Student: An arginine on one of the target's helices hydrogen-bonds to the backbone of the binder's opening loop. The target is an invasion associated locus B family protein from Alphaproteobacteria: MSRYWTAMVMLAGLLLGNVEARADVVERNAVGIWSLEAHKKDGAFDYCTVTSQYGGGAEVHFMLTRKLQWSILIKNPKWNWRPESEGTATYWIDSQERRNGRAMALRADVLMVVLADSQELLGEIREGNVMYFEPQGANNFSITLKGTSDALGALMSCLRRHYR

The starting design is an 82-residue minibinder: MFDFVSVNSFDDLRRLLAEMARDEDVSLQDLHLLYLIMLFIYTEERSRSRDRDRRDLDRERDEFLRDFRRVFRDRGGDDIDF

Structure prediction before any mutation:
Amino acid sequence: MSRYWTAMVMLAGLLLGNVEARADVVERNAVGIWSLEAHKKDGAFDYCTVTSQYGGGAEVHFMLTRKLQWSILIKNPKWNWRPESEGTATYWIDSQERRNGRAMALRADVLMVVLADSQELLGEIREGNVMYFEPQGANNFSITLKGTSDALGALMSCLRRHYR
Amino acid sequence: MFDFVSVNSFDDLRRLLAEMARDEDVSLQDLHLLYLIMLFIYTEERSRSRDRDRRDLDRERDEFLRDFRRVFRDRGGDDIDF
Repeated sequence: MSRYWTAMVMLAGLLLGNVEARADVVERNAVGIWSLEAHKKDGAFDYCTVTSQYGGGAEVHFMLTRKLQWSILIKNPKWNWRPESEGTATYWIDSQERRNGRAMALRADVLMVVLADSQELLGEIREGNVMYFEPQGANNFSITLKGTSDALGALMSCLRRHYR
Repeated sequence: MFDFVSVNSFDDLRRLLAEMARDEDVSLQDLHLLYLIMLFIYTEERSRSRDRDRRDLDRERDEFLRDFRRVFRDRGGDDIDF
């Protein structure tokens, strides 16, 4: 009798823990080499991402938040940024026009760059080959844009589904 | 309550913008979302279009943006930076 009730309580606790973990990611789909996710925080929609692995432990995320900020997050395990440091980054695609964006080190190994809300930039990322970055006071780097047309389409569709 | 999921063409965009223009509870953030949806529809359709069709598409975009800017400005949109 008591052993049976104890097992039910432990199972209930495990189920609640599992539900809470899964509630943070409320949608997950593959889009070619990209993984689409929708995230909640405290029960409310927070953001959508598409993520791809770039080798050497590097990751690239495009993110679109419920407040409609869109940004690129680059993880590189070799980086050692001062967390929460802020600045600017120059970025561009292939041989196209250079742009400046606000940049922030979210973690020692993660840089966020805020992207412009422009037709031209969106088209360049969707159709281009290589995106270049010149972060203020740091080494330059680049990423390839494979599969980004479909990935960014899926990112917008995710926002449209979860915006409310 | 606006249906952002079923917006797939410039006809849909114009219809939804007109509906939003008549609703005083529409926020500038709601209008910003419609703008982003237009950007994605335009770039998708432009990438698939031949040169002849692109002229018509650009005309549709310009017409939408003219109306959008009017609605956005009427709601105080000059104070909000995208």

What surrounds that arginine?

Tutor: Every structure and binding effect here is computed, not measured. The arginine is the target's Arg160, beside a hydrophobic patch that includes Leu68, Leu122, Met156, Leu159 and Tyr163. The binder lays its second helix across this patch, reaching the target's polar Asp117, Gln119 and Arg126 as well.

Student: Is the L33Y/I37D mutant predicted to bind more strongly?

Tutor: No, far more weakly. In the starting helix, Leu33 rests against the target's Leu68, Leu159 and Tyr163, and Ile37 against Arg160. The mutant has no reliable docked position. A bulky ring or a carboxylate could each disrupt this greasy face, but their effects can't be separated.

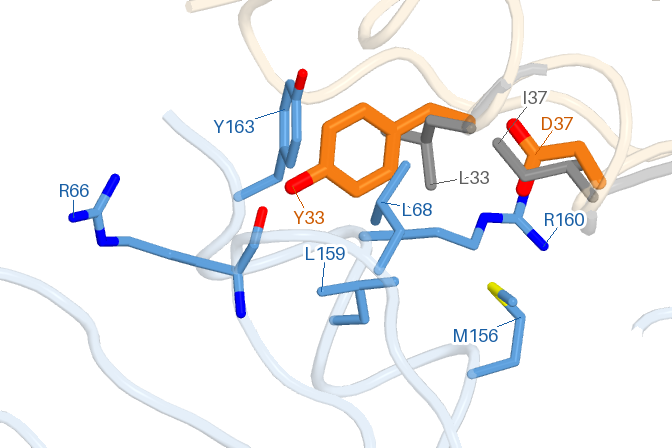
L33Y/I37D laid onto the starting pose near the target's Leu68, Leu159, Arg160 and Tyr163, with old side chains gray, new ones orange and target residues blue. Throughout, dashed lines are the polar contacts of just the one model drawn; the discussion ignores those that don't recur across predictions.

Student: Is D30T/L36Y a stronger binder?

Tutor: It is predicted to be much weaker. The binder's Asp30 hydrogen-bonds to the target's Tyr163, while Leu36 lies against Leu68 and Asp117. Again the placement becomes uncertain. Shedding the carboxylate or crowding the helix face might be responsible.

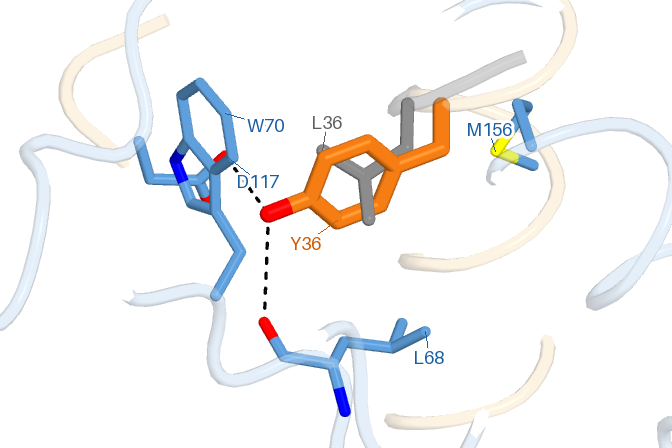
L36Y with the target's Leu68, Trp70, Asp117 and Met156.

Student: What does L36I/F40L do to affinity?

Tutor: It sharply reduces predicted affinity, leaving no trustworthy binding mode. The binder's Phe40 originally nestles among the target's Leu122, Leu152 and Met156. Leucine has less bulk to fill that space, and isoleucine at 36 branches closer to the backbone. Both remain hydrophobic, so shape probably matters.

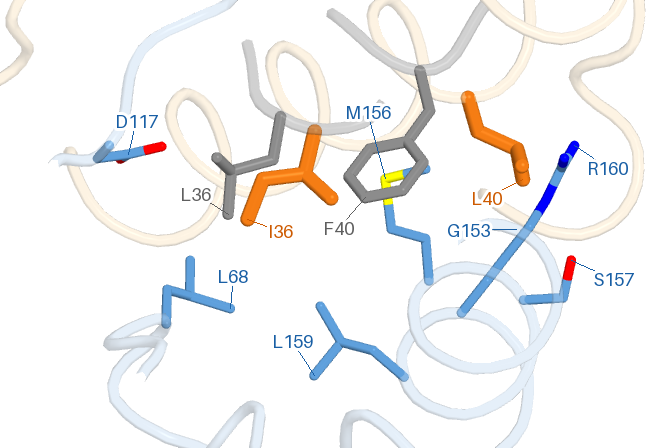
L36I/F40L with the target's Leu68, Asp117, Met156 and Leu159.

Student: Is V7L expected to bind more tightly?

Tutor: Yes, and it becomes the current lead. Both valine and leucine at this loop position hydrogen-bond through their backbone to the target's Arg160, so the contacts don't explain the gain.

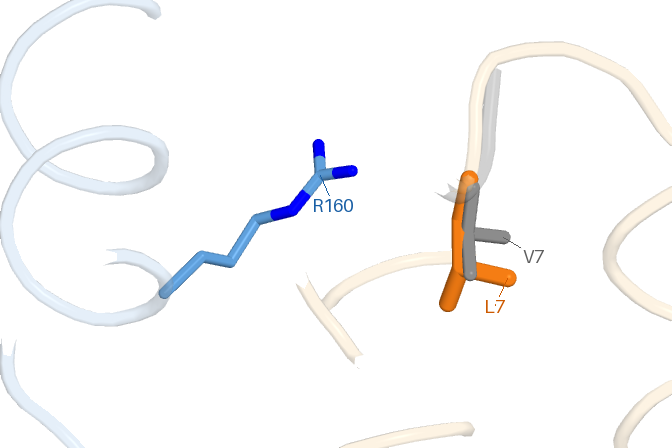
V7L beside the target's Arg160.

Student: Does L36R make a stronger binder?

Tutor: No, a far weaker one by prediction, with no dependable pose. Arginine might seem suited to the target's Asp117, but it displaces the leucine touching Leu68. Together with the tyrosine and isoleucine mutants, this suggests the position needs leucine's particular shape and nonpolar surface.

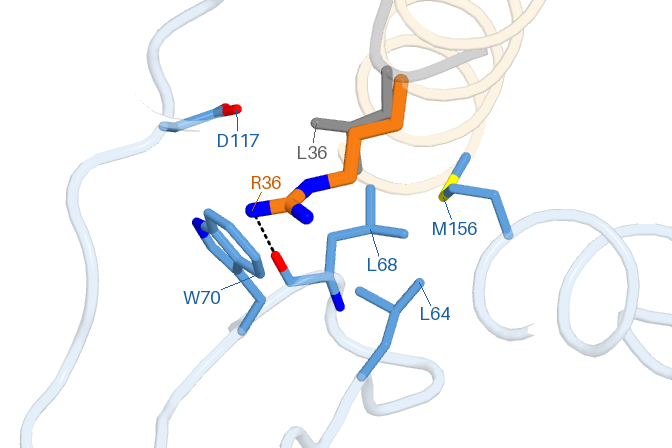
L36R with the target's Leu64, Leu68, Trp70, Asp117 and Met156.

Student: How does H32K/T43S affect affinity?

Tutor: It raises predicted affinity, and both edits join the current lead. The binder's His32 touches the target's Leu68 and hydrogen-bonds to Asp117, whereas lysine only grazes Leu68. Ser43 keeps threonine's contact with Leu122 and hydrogen bond to Arg126. The binder's Leu36 and Ile37 now reach Met156, and Leu39 takes over from Leu36 against Asp117, though Gln29 loses its bond to Tyr163. The helix may sit better, but neither edit alone can be credited.

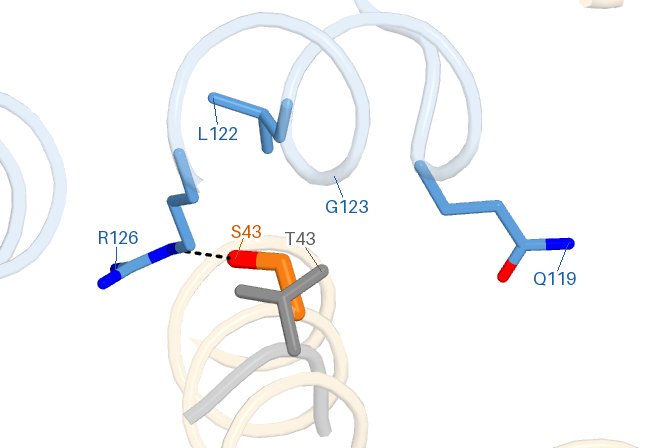
T43S with the target's Gln119, Leu122, Gly123 and Arg126.

Student: Is L33I/R46Y/S47A predicted to bind more strongly?

Tutor: No, far more weakly. Ile33 still meets the target's Leu68 and Tyr163 but misses Leu159. Ala47 hardly reaches Glu127, which serine touches, and position 46 makes no lasting contact either way. The binder's Ile37 also leaves Met156, and Phe40 loses the contact with Trp70 that it has in the current lead. Looser packing seems to outweigh a new salt bridge from the binder's Glu44 to Arg126.

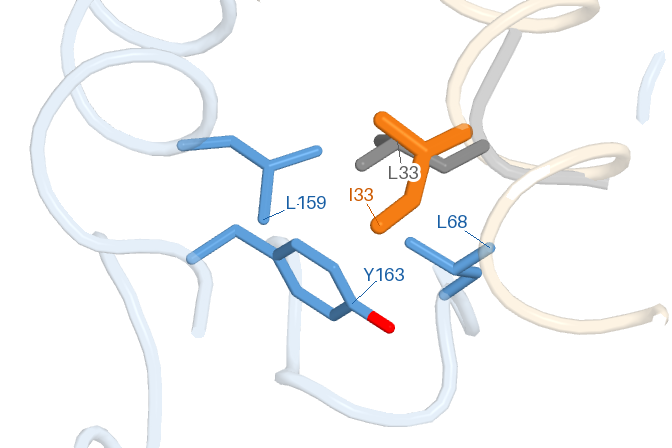
L33I with the target's Leu68, Leu159 and Tyr163.

Student: Is S43K a stronger binder?

Tutor: The prediction is much weaker. Lysine gives up serine's contacts with the target's Leu122 and Arg126 and lies against Gln119. Salt bridges form from the binder's Lys32 to Asp117 and Glu44 to Arg126, but the Met156 contact of Ile37 and the Trp70 contact of Phe40 disappear. A small hydroxyl side chain probably fits here better than a long cation next to an arginine.

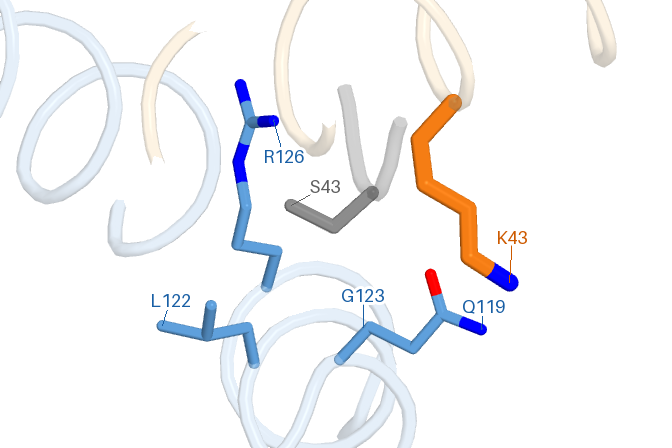
S43K with the target's Gln119, Leu122, Gly123 and Arg126.

Student: What does S27R do to affinity?

Tutor: It leaves predicted affinity about the same, so it isn't kept. Serine in this binder loop has no persistent target contact, while arginine hydrogen-bonds to Tyr163. At the interface's edge, such a bond may do little more than replace one to water.

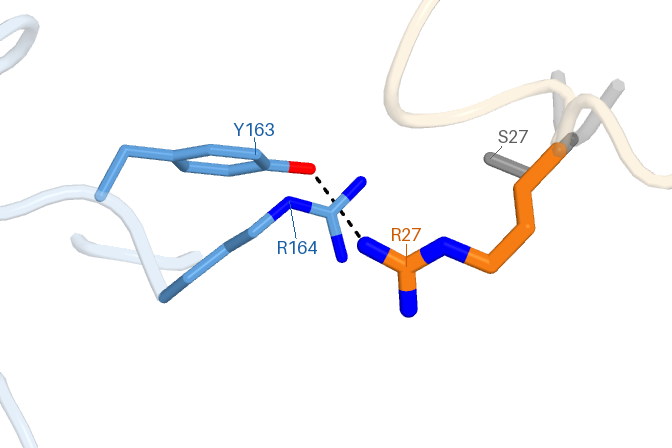
S27R near the target's Tyr163 and Arg164.

Student: Is L39K expected to bind more tightly?

Tutor: No, far less tightly. The binder's Leu39 lies against the target's Asp117 and Gln119. Lysine adds a salt bridge to the former and a backbone hydrogen bond with the latter, and other salt bridges appear elsewhere. However, the binder's Phe40 parts from Trp70 and Ser47 from Glu127. The charge pairs may come at the expense of a close fit.

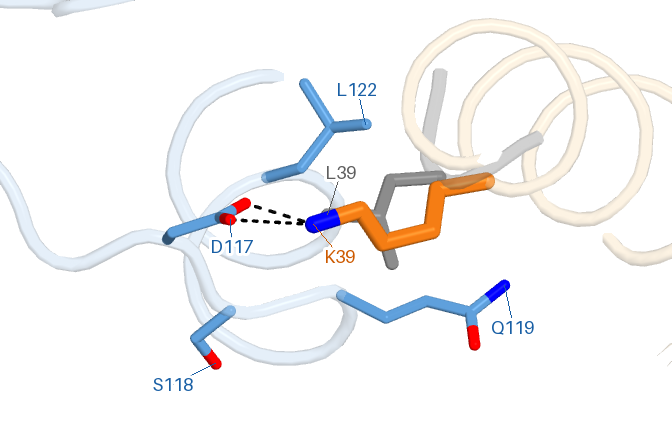
L39K with the target's Asp117, Ser118, Gln119 and Leu122.

Student: Does L7T give a stronger binder?

Tutor: A much weaker one, according to the prediction. The backbone bond to the target's Arg160 survives, yet the binder's Leu36 and Ile37 lose Met156, and Phe40 loses Trp70. Leucine also outdoes valine here, so a larger hydrophobic side chain may support the binder's packing indirectly.

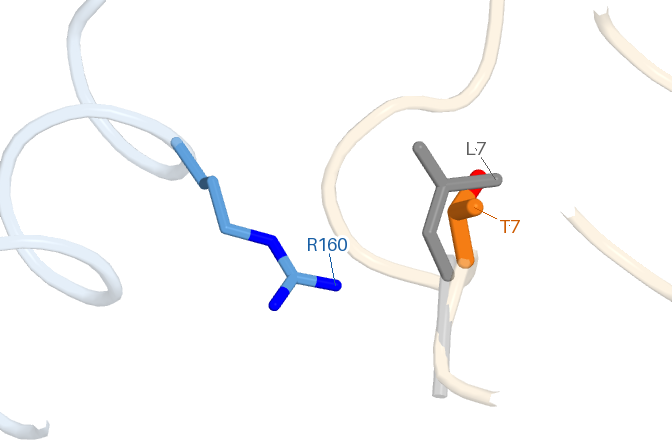
L7T beside the target's Arg160.

Student: How does Q29R/Y35R/I41Y affect affinity?

Tutor: Predicted affinity rises, and all three edits enter the current lead. Arg29 loses glutamine's hydrogen bond to the backbone of the target's Arg66 and sits near that like charge, but adds contact with Lys67 while retaining Leu68 and Tyr163. Arg35 forms a salt bridge with Asp117, which tyrosine only brushes. Position 41 stays clear of the target, and the binder's Phe40 gains a backbone hydrogen bond with Arg126. This mutant alone can't show which edit helps.

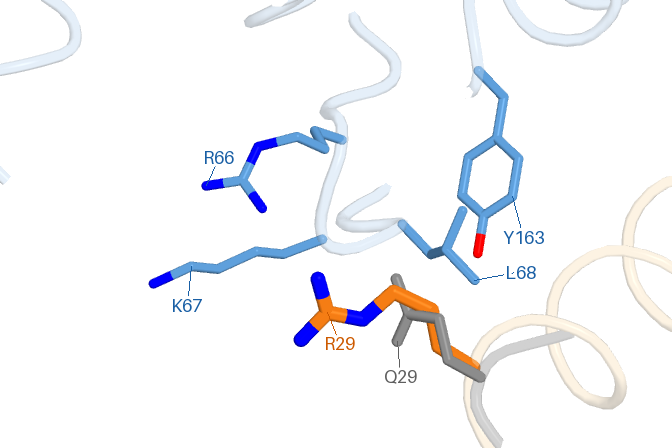
Q29R with the target's Arg66, Lys67, Leu68 and Tyr163.

Student: Is V5W predicted to bind more strongly?

Tutor: No, more weakly. Tryptophan keeps valine's backbone bond to the target's Arg160 and spreads over Ser157, Arg160 and Arg161, but the binder's Arg29 slips off Leu68. The large ring may gain exposed surface while disturbing the fit elsewhere.

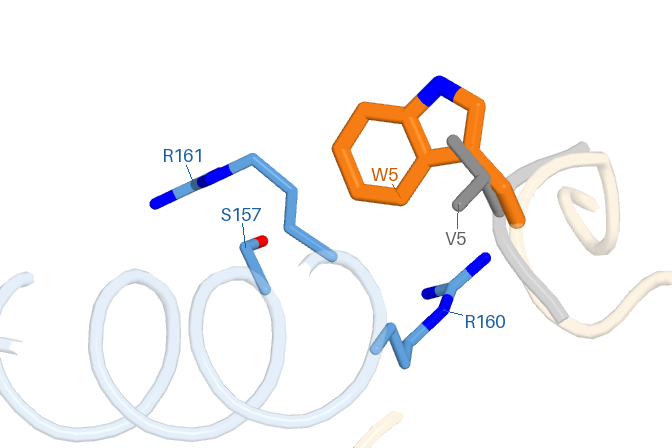
V5W with the target's Ser157, Arg160 and Arg161.

Student: Is I37Y a stronger binder?

Tutor: It is modelled as far weaker. Like isoleucine, tyrosine touches the target's Met156 and Arg160, and it adds a hydrogen bond to Arg160. But the binder's Leu7 loses its backbone bond to that arginine, Phe4 leaves Tyr163, and Arg29 leaves Leu68. The ring plausibly crowds the opening loop away.

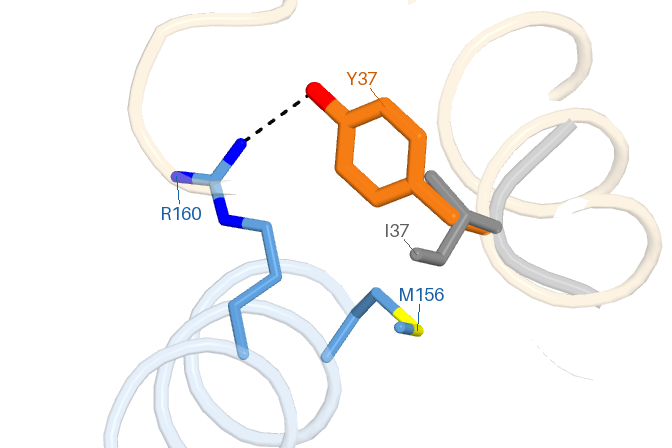
I37Y with the target's Met156 and Arg160.

Student: What does R35Y do to affinity?

Tutor: Predicted affinity is about unchanged, and the current lead keeps arginine. Restoring tyrosine reduces the salt bridge with the target's Asp117 to a glancing touch. That bridge therefore seems dispensable, and the earlier gain more likely comes from Q29R, I41Y or both.

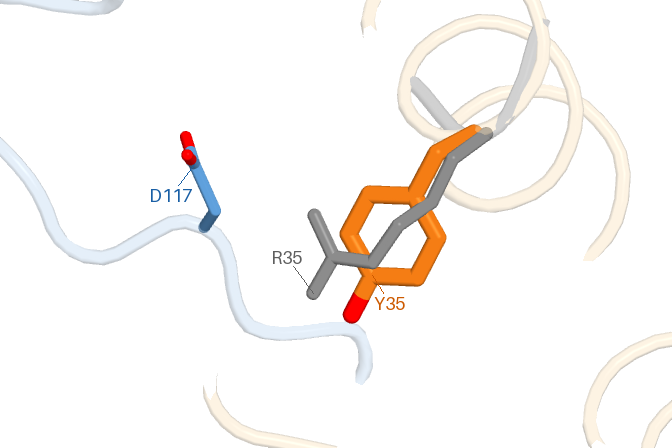
R35Y beside the target's Asp117.

Student: Is V5W/R35A expected to bind more tightly?

Tutor: No, less tightly. Trp5 retains the backbone bond and leans on the target's Arg160 and Arg161, while Ala35 loses touch with Asp117. The binder's Phe82 gains a backbone-to-backbone hydrogen bond with Gln119. Since V5W alone also lowers predicted binding, tryptophan is the likelier cause.

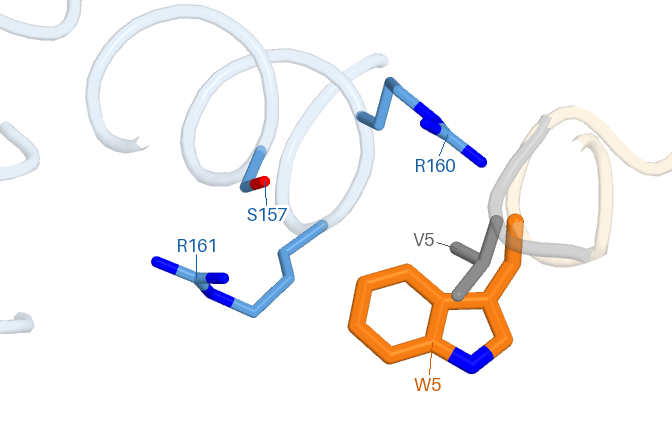
V5W with the target's Ser157, Arg160 and Arg161.

Student: Which design is best overall?

Tutor: The one carrying V7L/Q29R/H32K/Y35R/I41Y/T43S, predicted to bind far better than the start, with a confidently modelled interface: MFDFVSLNSFDDLRRLLAEMARDEDVSLRDLKLLRLIMLFYYSEERSRSRDRDRRDLDRERDEFLRDFRRVFRDRGGDDIDF

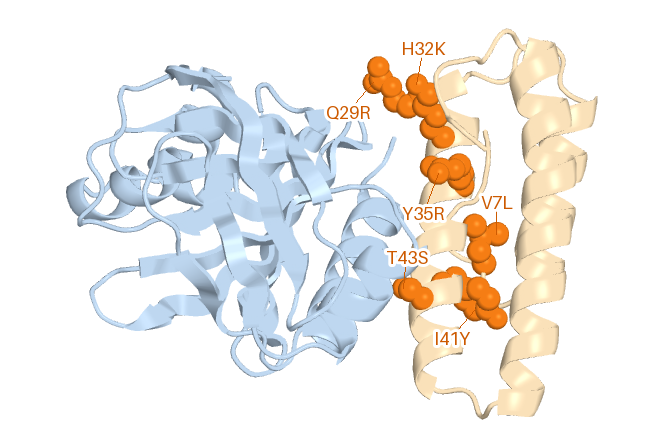
The final complex, with the target pale blue, the binder pale orange and side chains that differ from the start as orange spheres.

Student: So what does this target want from a binder?

Tutor: The predictions favor a closely fitted hydrophobic helix face. That means Leu33 against the target's Leu68, Leu159 and Tyr163, Leu36 and Ile37 against Met156, and Phe40 among Leu64, Trp70, Leu122, Leu152 and Met156, although positions 33 and 40 change only alongside other edits. They also favor leucine at 39 and a small hydroxyl side chain at 43, facing Arg126.

In the opening loop, the backbone of binder residues 4, 5 and 7 holds the target's Arg160, with valine preferred at 5 and leucine at 7. Positions 27 and 35 appear more tolerant. The predictions argue against large rings at 5 or 37 and long positive side chains at 36, 39 or 43. On this surface, an added hydrogen bond or salt bridge doesn't appear to repay lost packing.